# Mutational analysis of a minibinder against a Bacillales condensation domain-containing protein

The target was a condensation domain-containing protein from Bacillales.

Target sequence: MVPTLNELIISSHYSLLGSIPNKLRGLTVKLENETLYWKCYFDGEPTEEEKEILNVACTEVIADFPIIKDVKEEYLNYRHPLKMEMLQFWAYLRWEQN

Starting binder sequence: QELVSLVKLIDEAIEKLEDKKKRKFLEEVKEYVEENELDRLPEVSAIKVVNAAVMFAEQENAEEKLPEVKRLIEKQARRAKQ

Modelled complex:
Amino acid sequence: MVPTLNELIISSHYSLLGSIPNKLRGLTVKLENETLYWKCYFDGEPTEEEKEILNVACTEVIADFPIIKDVKEEYLNYRHPLKMEMLQFWAYLRWEQN
Amino acid sequence: QELVSLVKLIDEAIEKLEDKKKRKFLEEVKEYVEENELDRLPEVSAIKVVNAAVMFAEQENAEEKLPEVKRLIEKQARRAKQ
């Protein structure tokens, strides 16, 4: 069963509670053709610990929706003020001064 | 909130799988749960763990996903203590 957009957003937000590293600028999500896209923009090189924390959150989202058959995770060094591109929605977006 | 047995839910999932490789993956998850005394979780948390384990077991590189399942279990256990 394909989740609604609201269900995916709620799962993503819940999975990220307590799991936002300081350098995370934004985390954008898309579910398309049974593939979950999980794209994280960091204000500096993400550490292995930061990637693990967010990977666990991604796994929790996967666990909520059995229709997901594949996952594409990205953890990018993409420092402010480079413009981040949204996939389907922002699960997290840091307030930034332009 | 009431706790359920993760081991029991893993066993129920194993019973429904025919593929030996997939069953072995779930057995490894169960062994980790037993060895680390992580069996008692809220039902929602336990269901999430089983769903992730079954989904990863179906992937071609399932063995590489075992650490991800272990981390999910640990996260659920930490949340249960809060």

All complexes were modelled and all binding outcomes predicted from them; nothing was measured.

## 1. K75S

K75S was predicted to be a setback and was not kept. In the starting design, Lys75 on binder helix 4 formed a salt bridge with target Glu60, hydrogen-bonded to the backbone of target Ser15 and lay against target Val56. With serine, the binder could not be placed reliably on the target, probably because so short and uncharged a side chain could not reproduce those interactions.

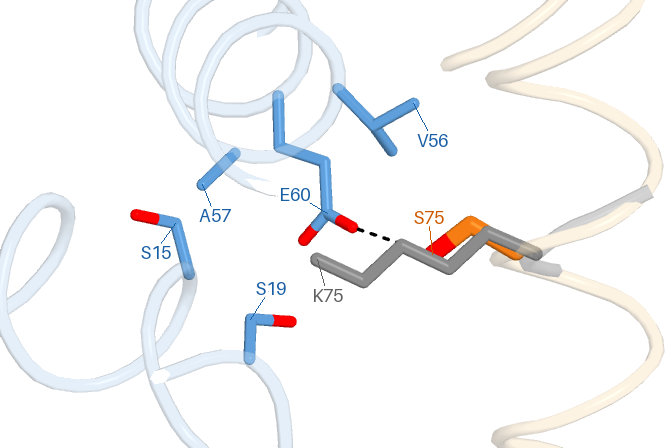
K75S near target Ser15, Val56 and Glu60, with the old side chain in gray, the new one in orange and target residues in blue. Throughout, dashed lines are the polar contacts of just the one model drawn; a bond that most other predictions lack is treated as absent in the text.

## 2. R79E

Relative to the working design, still the starting sequence, R79E was predicted to strongly disfavor complex formation and was discarded. Arg79, on binder helix 4, had paired with target Glu60 while resting on target Tyr14 and hydrogen-bonding to its backbone. The variant gave no dependable binding geometry. Reversing the charge plausibly turned attraction to the target's Glu60 into repulsion.

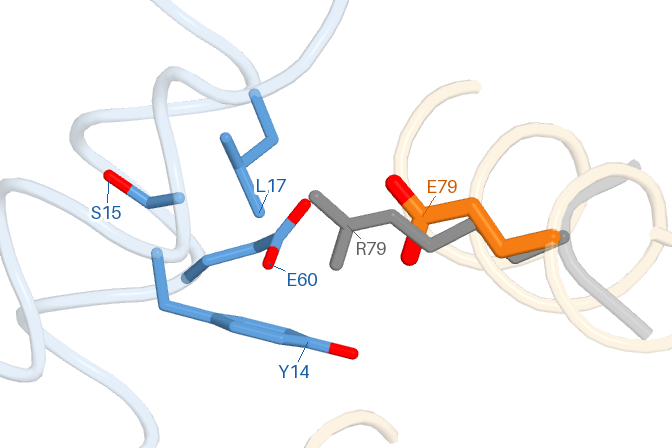
R79E with target Tyr14, Ser15, Leu17 and Glu60.

## 3. M55I

Under the M55I variant, interaction with the target was expected to be essentially unaffected, and methionine was retained. On binder helix 3, isoleucine covered target Ile62 and Pro66 as methionine had, and the binder's neighboring Phe56 gained contact with target Ile62. This nonpolar patch appeared to accept a flexible or a branched hydrophobic side chain about equally well.

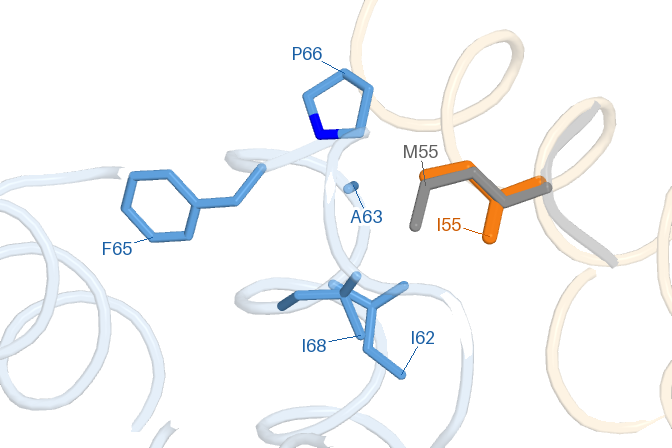
M55I beside target Ile62, Pro66 and Ile68.

## 4. Q76N+R79I

After Q76N+R79I, predicted affinity held, and neither mutation was adopted. On binder helix 4, Asn76 preserved the glutamine's hydrogen bond to target Glu60, whereas Ile79 gave up the arginine's contacts and lay against target Leu17.

The binder also shifted. Its Val44 and Ser45 engaged target Tyr14, and its Lys48 traded a salt bridge with target Glu60 for a hydrogen bond to target Ser11. Binder Asn51 lost its hydrogen bond to the target's Ala63 backbone, and binder Glu68 left target Asn55. The new contacts may have offset the losses.

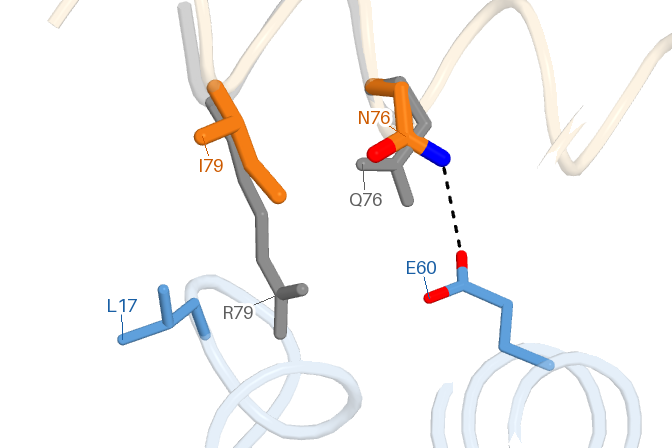
Q76N+R79I near target Leu17 and Glu60, with the previous binder superposed on the new pose.

## 5. K48S

K48S was computed to be a major setback and was rejected. Lys48 had reached from binder helix 3 across target Ala63 and Glu60, forming a salt bridge with the latter. The serine variant yielded no trustworthy model of the complex. As at binder position 75, the loss of both reach and positive charge beside this target glutamate was the likely cause.

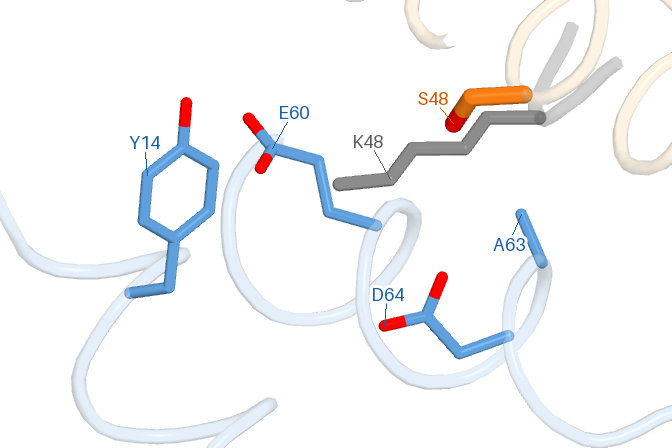
K48S with target Tyr14, Glu60, Ala63 and Asp64.

## 6. Q59M

Compared with the working design, Q59M was predicted to favor complex formation, and it was carried forward. Position 59 lay in a binder loop, where glutamine and methionine alike only grazed target Lys69. Nearby, binder Phe56 gained contact with target Ile62. That contact had also appeared with M55I, without benefit, so the contacts did not clearly explain the improvement.

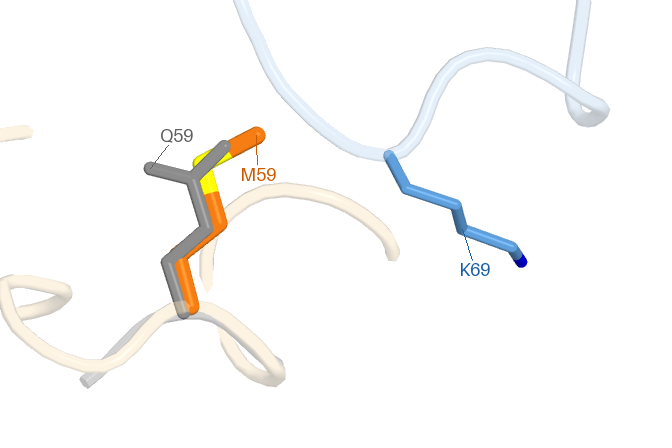
Q59M next to target Lys69.

## 7. M55L+M59V+K75R+R79K

With M55L+M59V+K75R+R79K, interaction with the target was expected to be strongly disfavored, and the working design stood. Binder Met55 had covered target Ile62, Pro66 and Ile68, binder Met59 had brushed target Lys69, and binder Lys75 and Arg79 had both paired with target Glu60. No well-defined complex emerged for the variant.

Exchanging lysine and arginine preserved charge but altered reach and hydrogen-bonding geometry, which may have mattered around the glutamate. The mutations at binder positions 55 and 59 could equally have contributed.

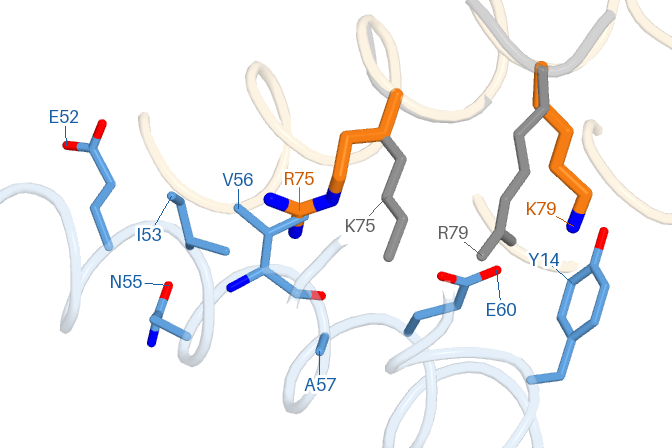
K75R+R79K near target Tyr14, Val56 and Glu60, with the variant superposed on the earlier design's pose.

## 8. P67G

As a result of P67G, predicted affinity increased, and the mutation joined Q59M in the working design. Neither proline nor glycine at this position on binder helix 4 made lasting contact with the target. The adjacent binder Glu68 gained a hydrogen bond to target Asn55, while binder Asn51 ceased to pack against target Ala63. Proline constrains the backbone, so its removal may have let the helix settle differently.

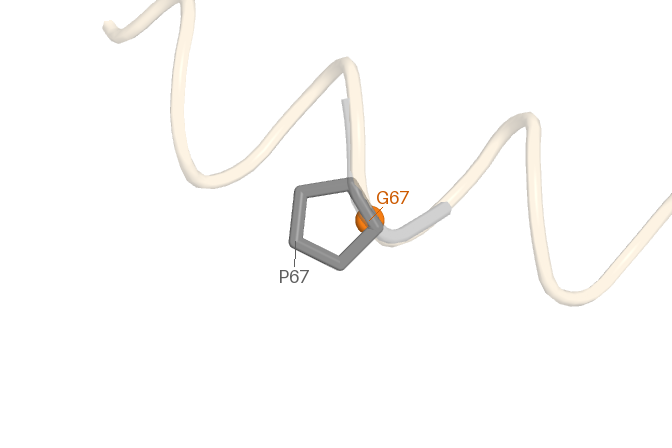
P67G, with no target residue near enough to be drawn.

## 9. Q76L

Q76L was predicted to be an improvement and was kept. Gln76, on binder helix 4, had hydrogen-bonded to target Glu60, which leucine only skimmed. Elsewhere, binder Met59 settled against target Lys69. The hydrogen bond appeared dispensable, perhaps because the binder's basic side chains already satisfied the glutamate, although the local contacts did not show why leucine was preferred.

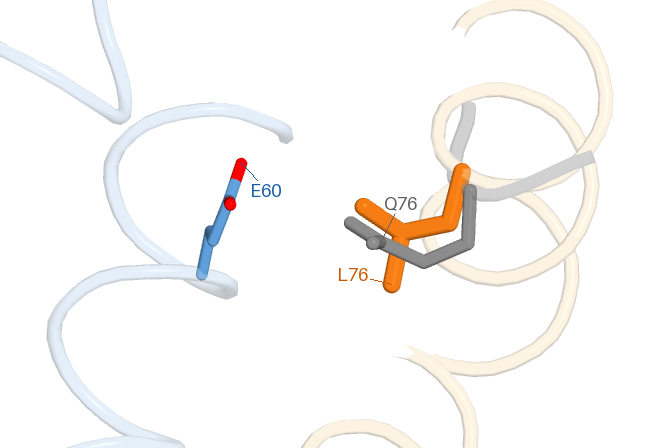
Q76L beside target Glu60.

## 10. A52V

Relative to the working design, A52V seemed to leave modelled complex formation unaffected, and the variant was set aside. Ala52, on binder helix 3, had scarcely reached target Ala63, whereas the larger valine packed against it. However, binder Asn51 lost its hydrogen bond to the backbone of that residue, and binder Met59 no longer rested on target Lys69. The gain and the losses may have cancelled.

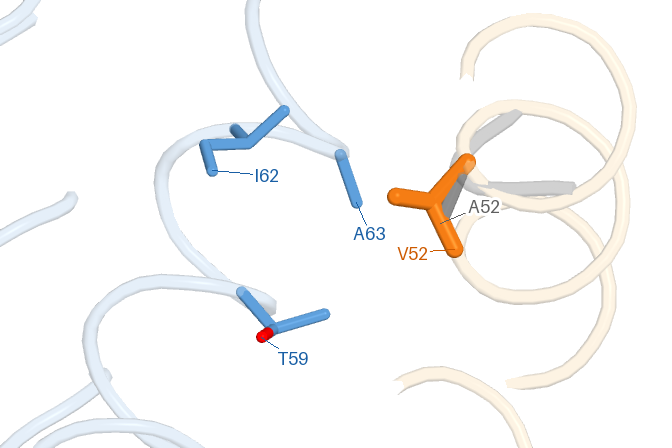
A52V facing target Thr59, Ile62 and Ala63.

## 11. R79L

Under the R79L variant, interaction with the target was predicted to be heavily disfavored, so arginine stayed. Binder Arg79 had lain on target Tyr14 and paired with target Glu60; leucine made only glancing contact with target Leu17. Binder Lys75 gained a hydrogen bond to target Ser19, and binder Met55 lost contact with target Ile68.

Losing the arginine's interactions was probably costly. Isoleucine had been tolerated here in variant 4, but alongside Q76N and in a shifted pose that supplied other contacts.

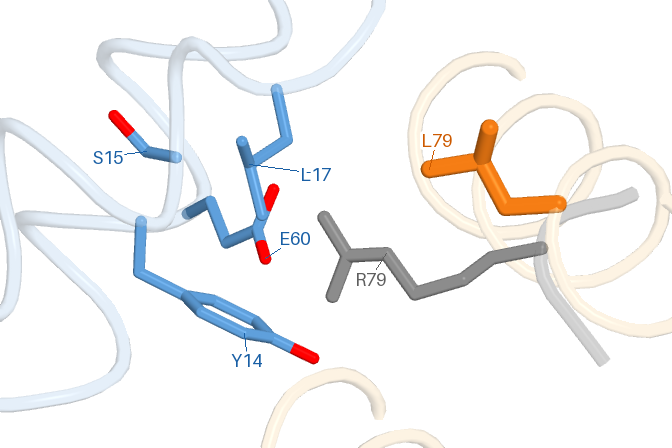
R79L with target Tyr14, Ser15, Leu17 and Glu60.

## 12. K48M+A52W+F56T+R79V

K48M+A52W+F56T+R79V was computed to be a severe setback and was dropped. The binder had no reliable placement on the target. The mutations removed the charges with which binder Lys48 and Arg79 had engaged target Glu60, along with the Phe56 ring that had covered target Thr59 and Ile62. They also introduced a bulky tryptophan where alanine had faced target Ala63. Earlier variants made the lost charges plausible causes, but no mutation was isolated.

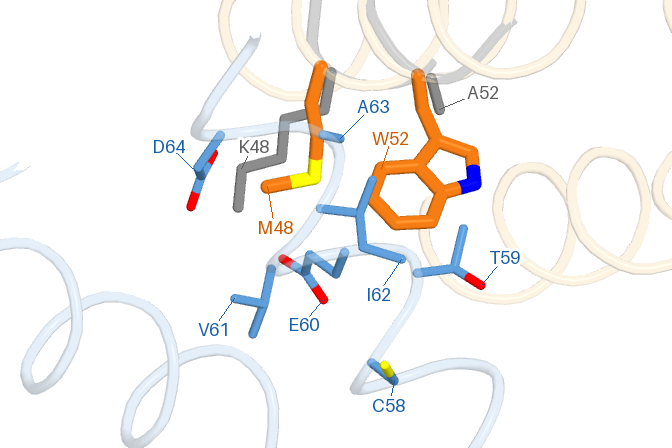
K48M+A52W near target Thr59, Glu60, Ala63 and Asp64, with the variant superposed on the earlier design's pose.

## 13. A52V+M55I

A52V+M55I was a predicted improvement, and both mutations entered the working design. On binder helix 3, Val52 packed against target Thr59, Ile62 and Ala63, well beyond the alanine's reach. Binder Ile55 held the methionine's contacts with target Ile62 and Pro66, though not Ile68, and binder Met59 came to rest on target Asp70.

A52V alone had been neutral in this same background, as had M55I in the starting design. Lying about a helical turn apart, the two branched side chains may have fitted the nonpolar surface better together.

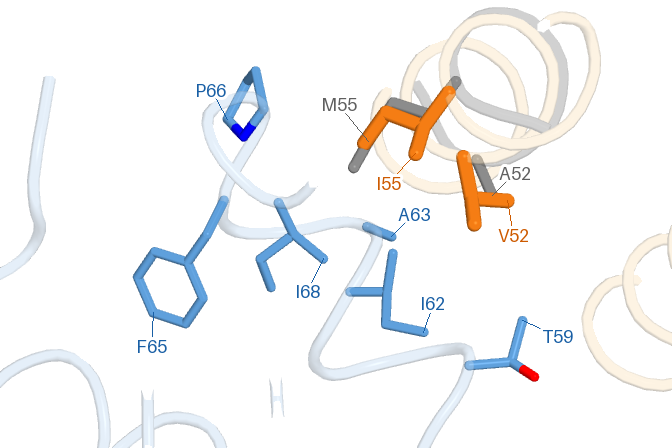
A52V+M55I against target Thr59, Ile62, Ala63, Pro66 and Ile68.

## 14. L3M+E43L+I47Q+I55T

Relative to the working design, L3M+E43L+I47Q+I55T was predicted to favor complex formation, and all four mutations were carried forward. Binder position 3, on strand 1, and positions 43 and 47, on helix 3, made no persistent target contact before or after. Binder Ile55 had packed against target Ile62 and Pro66, whereas the smaller, polar threonine only brushed those residues and Ile68.

Binder Lys48 gained a salt bridge with target Asp64. This may have outweighed the looser packing, but the benefit could not be assigned to any one mutation.

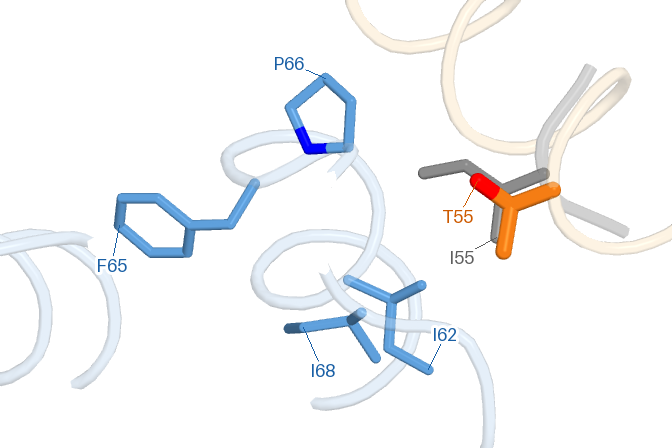
I55T near target Ile62, Phe65, Pro66 and Ile68.

## 15. E68A

With E68A, interaction with the target was expected to be largely unaffected, and glutamate was retained. Glu68, on binder helix 4, had rested on target Asn55 but also lay near the like-charged target Glu73. Alanine only lightly touched target Asn55 and Thr59, while binder Leu72 gained contact with target Val56. Relief of repulsion and this new contact may have balanced the lost packing.

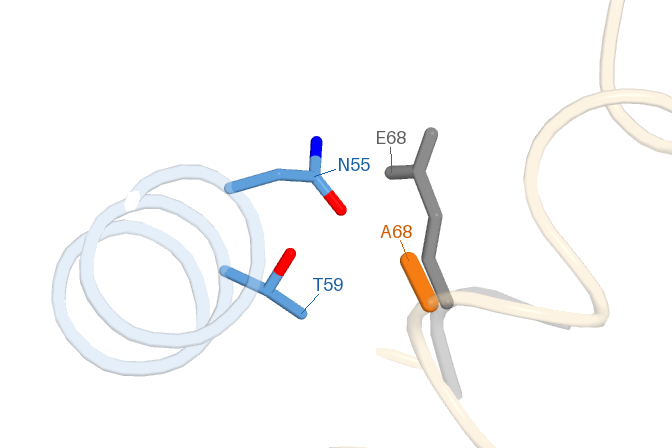
E68A beside target Asn55 and Thr59.

## 16. F56Y+L72I

As a result of F56Y+L72I, predicted affinity decreased sharply, and the pair was rejected. On binder helix 3, Tyr56 kept the phenylalanine's contacts with target Thr59 and Ile62 and added a hydrogen bond to that threonine. On binder helix 4, Ile72 met target Thr59 and Glu60 as leucine had. Binder Arg71, however, lost its salt bridge with target Glu52.

These changes hardly explained so large a drop. The cost of burying a hydroxyl, or of placing a β-branched residue in the helix, may have contributed.

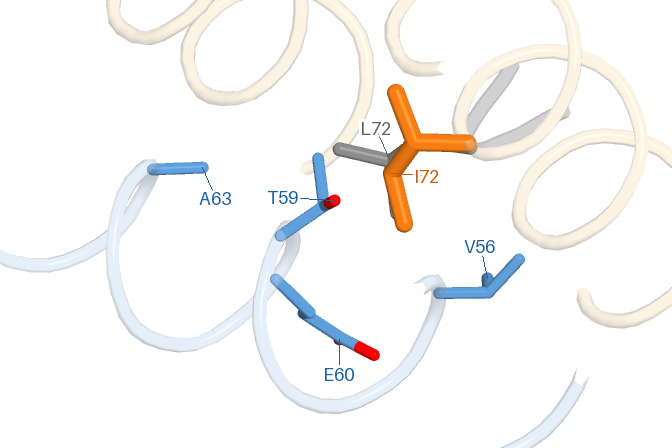
L72I with target Val56, Thr59, Glu60 and Ala63.

## 17. K65S+E68Q

K65S+E68Q was predicted to be a setback, and the working design was unchanged. On binder helix 4, Ser65 lost the lysine's marginal contact with target Val71. Binder Gln68 removed the like-charge pairing with target Glu73 but only grazed that residue, Asn55 and Thr59. Packing was also lost between binder Val52 and target Thr59, and between binder Met59 and target Asp70. A general loosening of the interface may have outweighed any electrostatic relief.

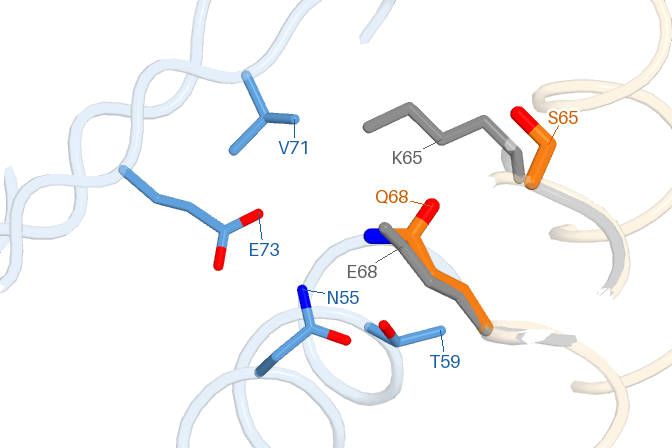
K65S+E68Q near target Asn55, Thr59, Val71 and Glu73.

## 18. E68Y

Compared with the working design, E68Y seemed to disfavor modelled complex formation and was not adopted. Binder Tyr68 lay against target Asn55 without the glutamate's charge, and binder Leu72 again reached target Val56. The contacts did not account for the decline. Since alanine had been tolerated, the ring's bulk was a likelier cause than the loss of charge.

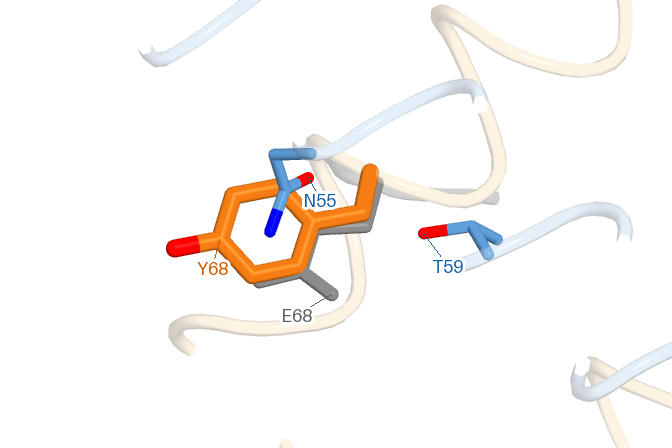
E68Y beside target Asn55 and Thr59.

## 19. L72R

Under the L72R variant, interaction with the target was predicted to be strongly disfavored, and leucine was kept. Binder Leu72 had packed against target Thr59 and Glu60. Arginine stayed against the threonine, hydrogen-bonded to it and formed a salt bridge with target Glu73, but the binder moved.

In the new pose, binder Lys65 paired with target Asp70, and binder Lys75 and Leu76 met target Glu52 and Glu60, respectively. Binder Lys48 lost its packing against target Glu60 and its salt bridge with Asp64, and binder Val52 left target Ile62. The new charge pairs apparently did not repay the disturbance to helix 3 contacts.

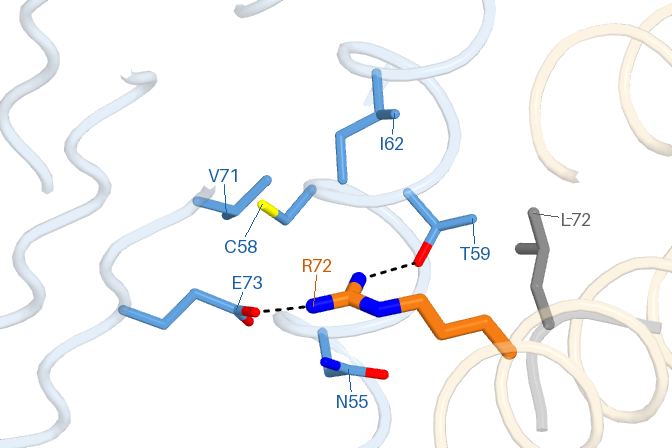
L72R near target Thr59, Ile62 and Glu73, with the previous binder superposed on the new pose.

## Final design and target preferences

The best design overall was variant 14, which was predicted to bind far better than the starting design and differed from it by L3M+E43L+I47Q+A52V+M55T+Q59M+P67G+Q76L.

Final binder sequence: QEMVSLVKLIDEAIEKLEDKKKRKFLEEVKEYVEENELDRLPLVSAQKVVNVAVTFAEMENAEEKLGEVKRLIEKLARRAKQ

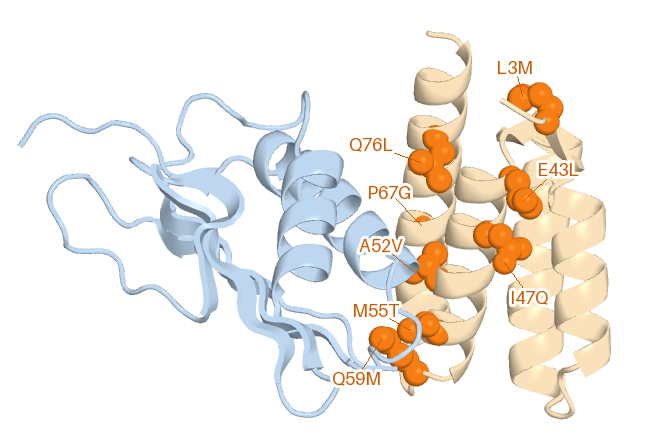
The whole final complex, with the target in pale blue, the binder in pale orange and side chains that differ from the start as orange spheres.

The predictions favored long, positively charged side chains around target Glu60, supplied by binder Lys48 on helix 3 and Lys75 and Arg79 on helix 4. These also engaged target Asp64, the Ser15 backbone and Tyr14, respectively. Binder Arg71 paired with target Glu52, and binder Asn51 hydrogen-bonded to the target's Ala63 backbone, although neither binder position was varied.

Around target Thr59, Ile62 and Ala63, the models favored nonpolar packing from the binder: a compact Val52, which helped only alongside a change at position 55, an aromatic Phe56 and an aliphatic Leu72. Elsewhere on the binder, they preferred methionine at 59 and leucine at 76 to glutamine, and glycine at 67 to proline. Binder position 55 accommodated methionine, isoleucine or threonine, and position 68 glutamate or alanine.

The predictions argued against serine at binder position 48 or 75, glutamate or leucine at 79, tyrosine at 68 and arginine at 72. They also disfavored K65S+E68Q and seemingly conservative combinations such as F56Y+L72I. Overall, they favored preserving the basic cluster at target Glu60 and the adjoining nonpolar contacts over adding polar interactions that displaced them.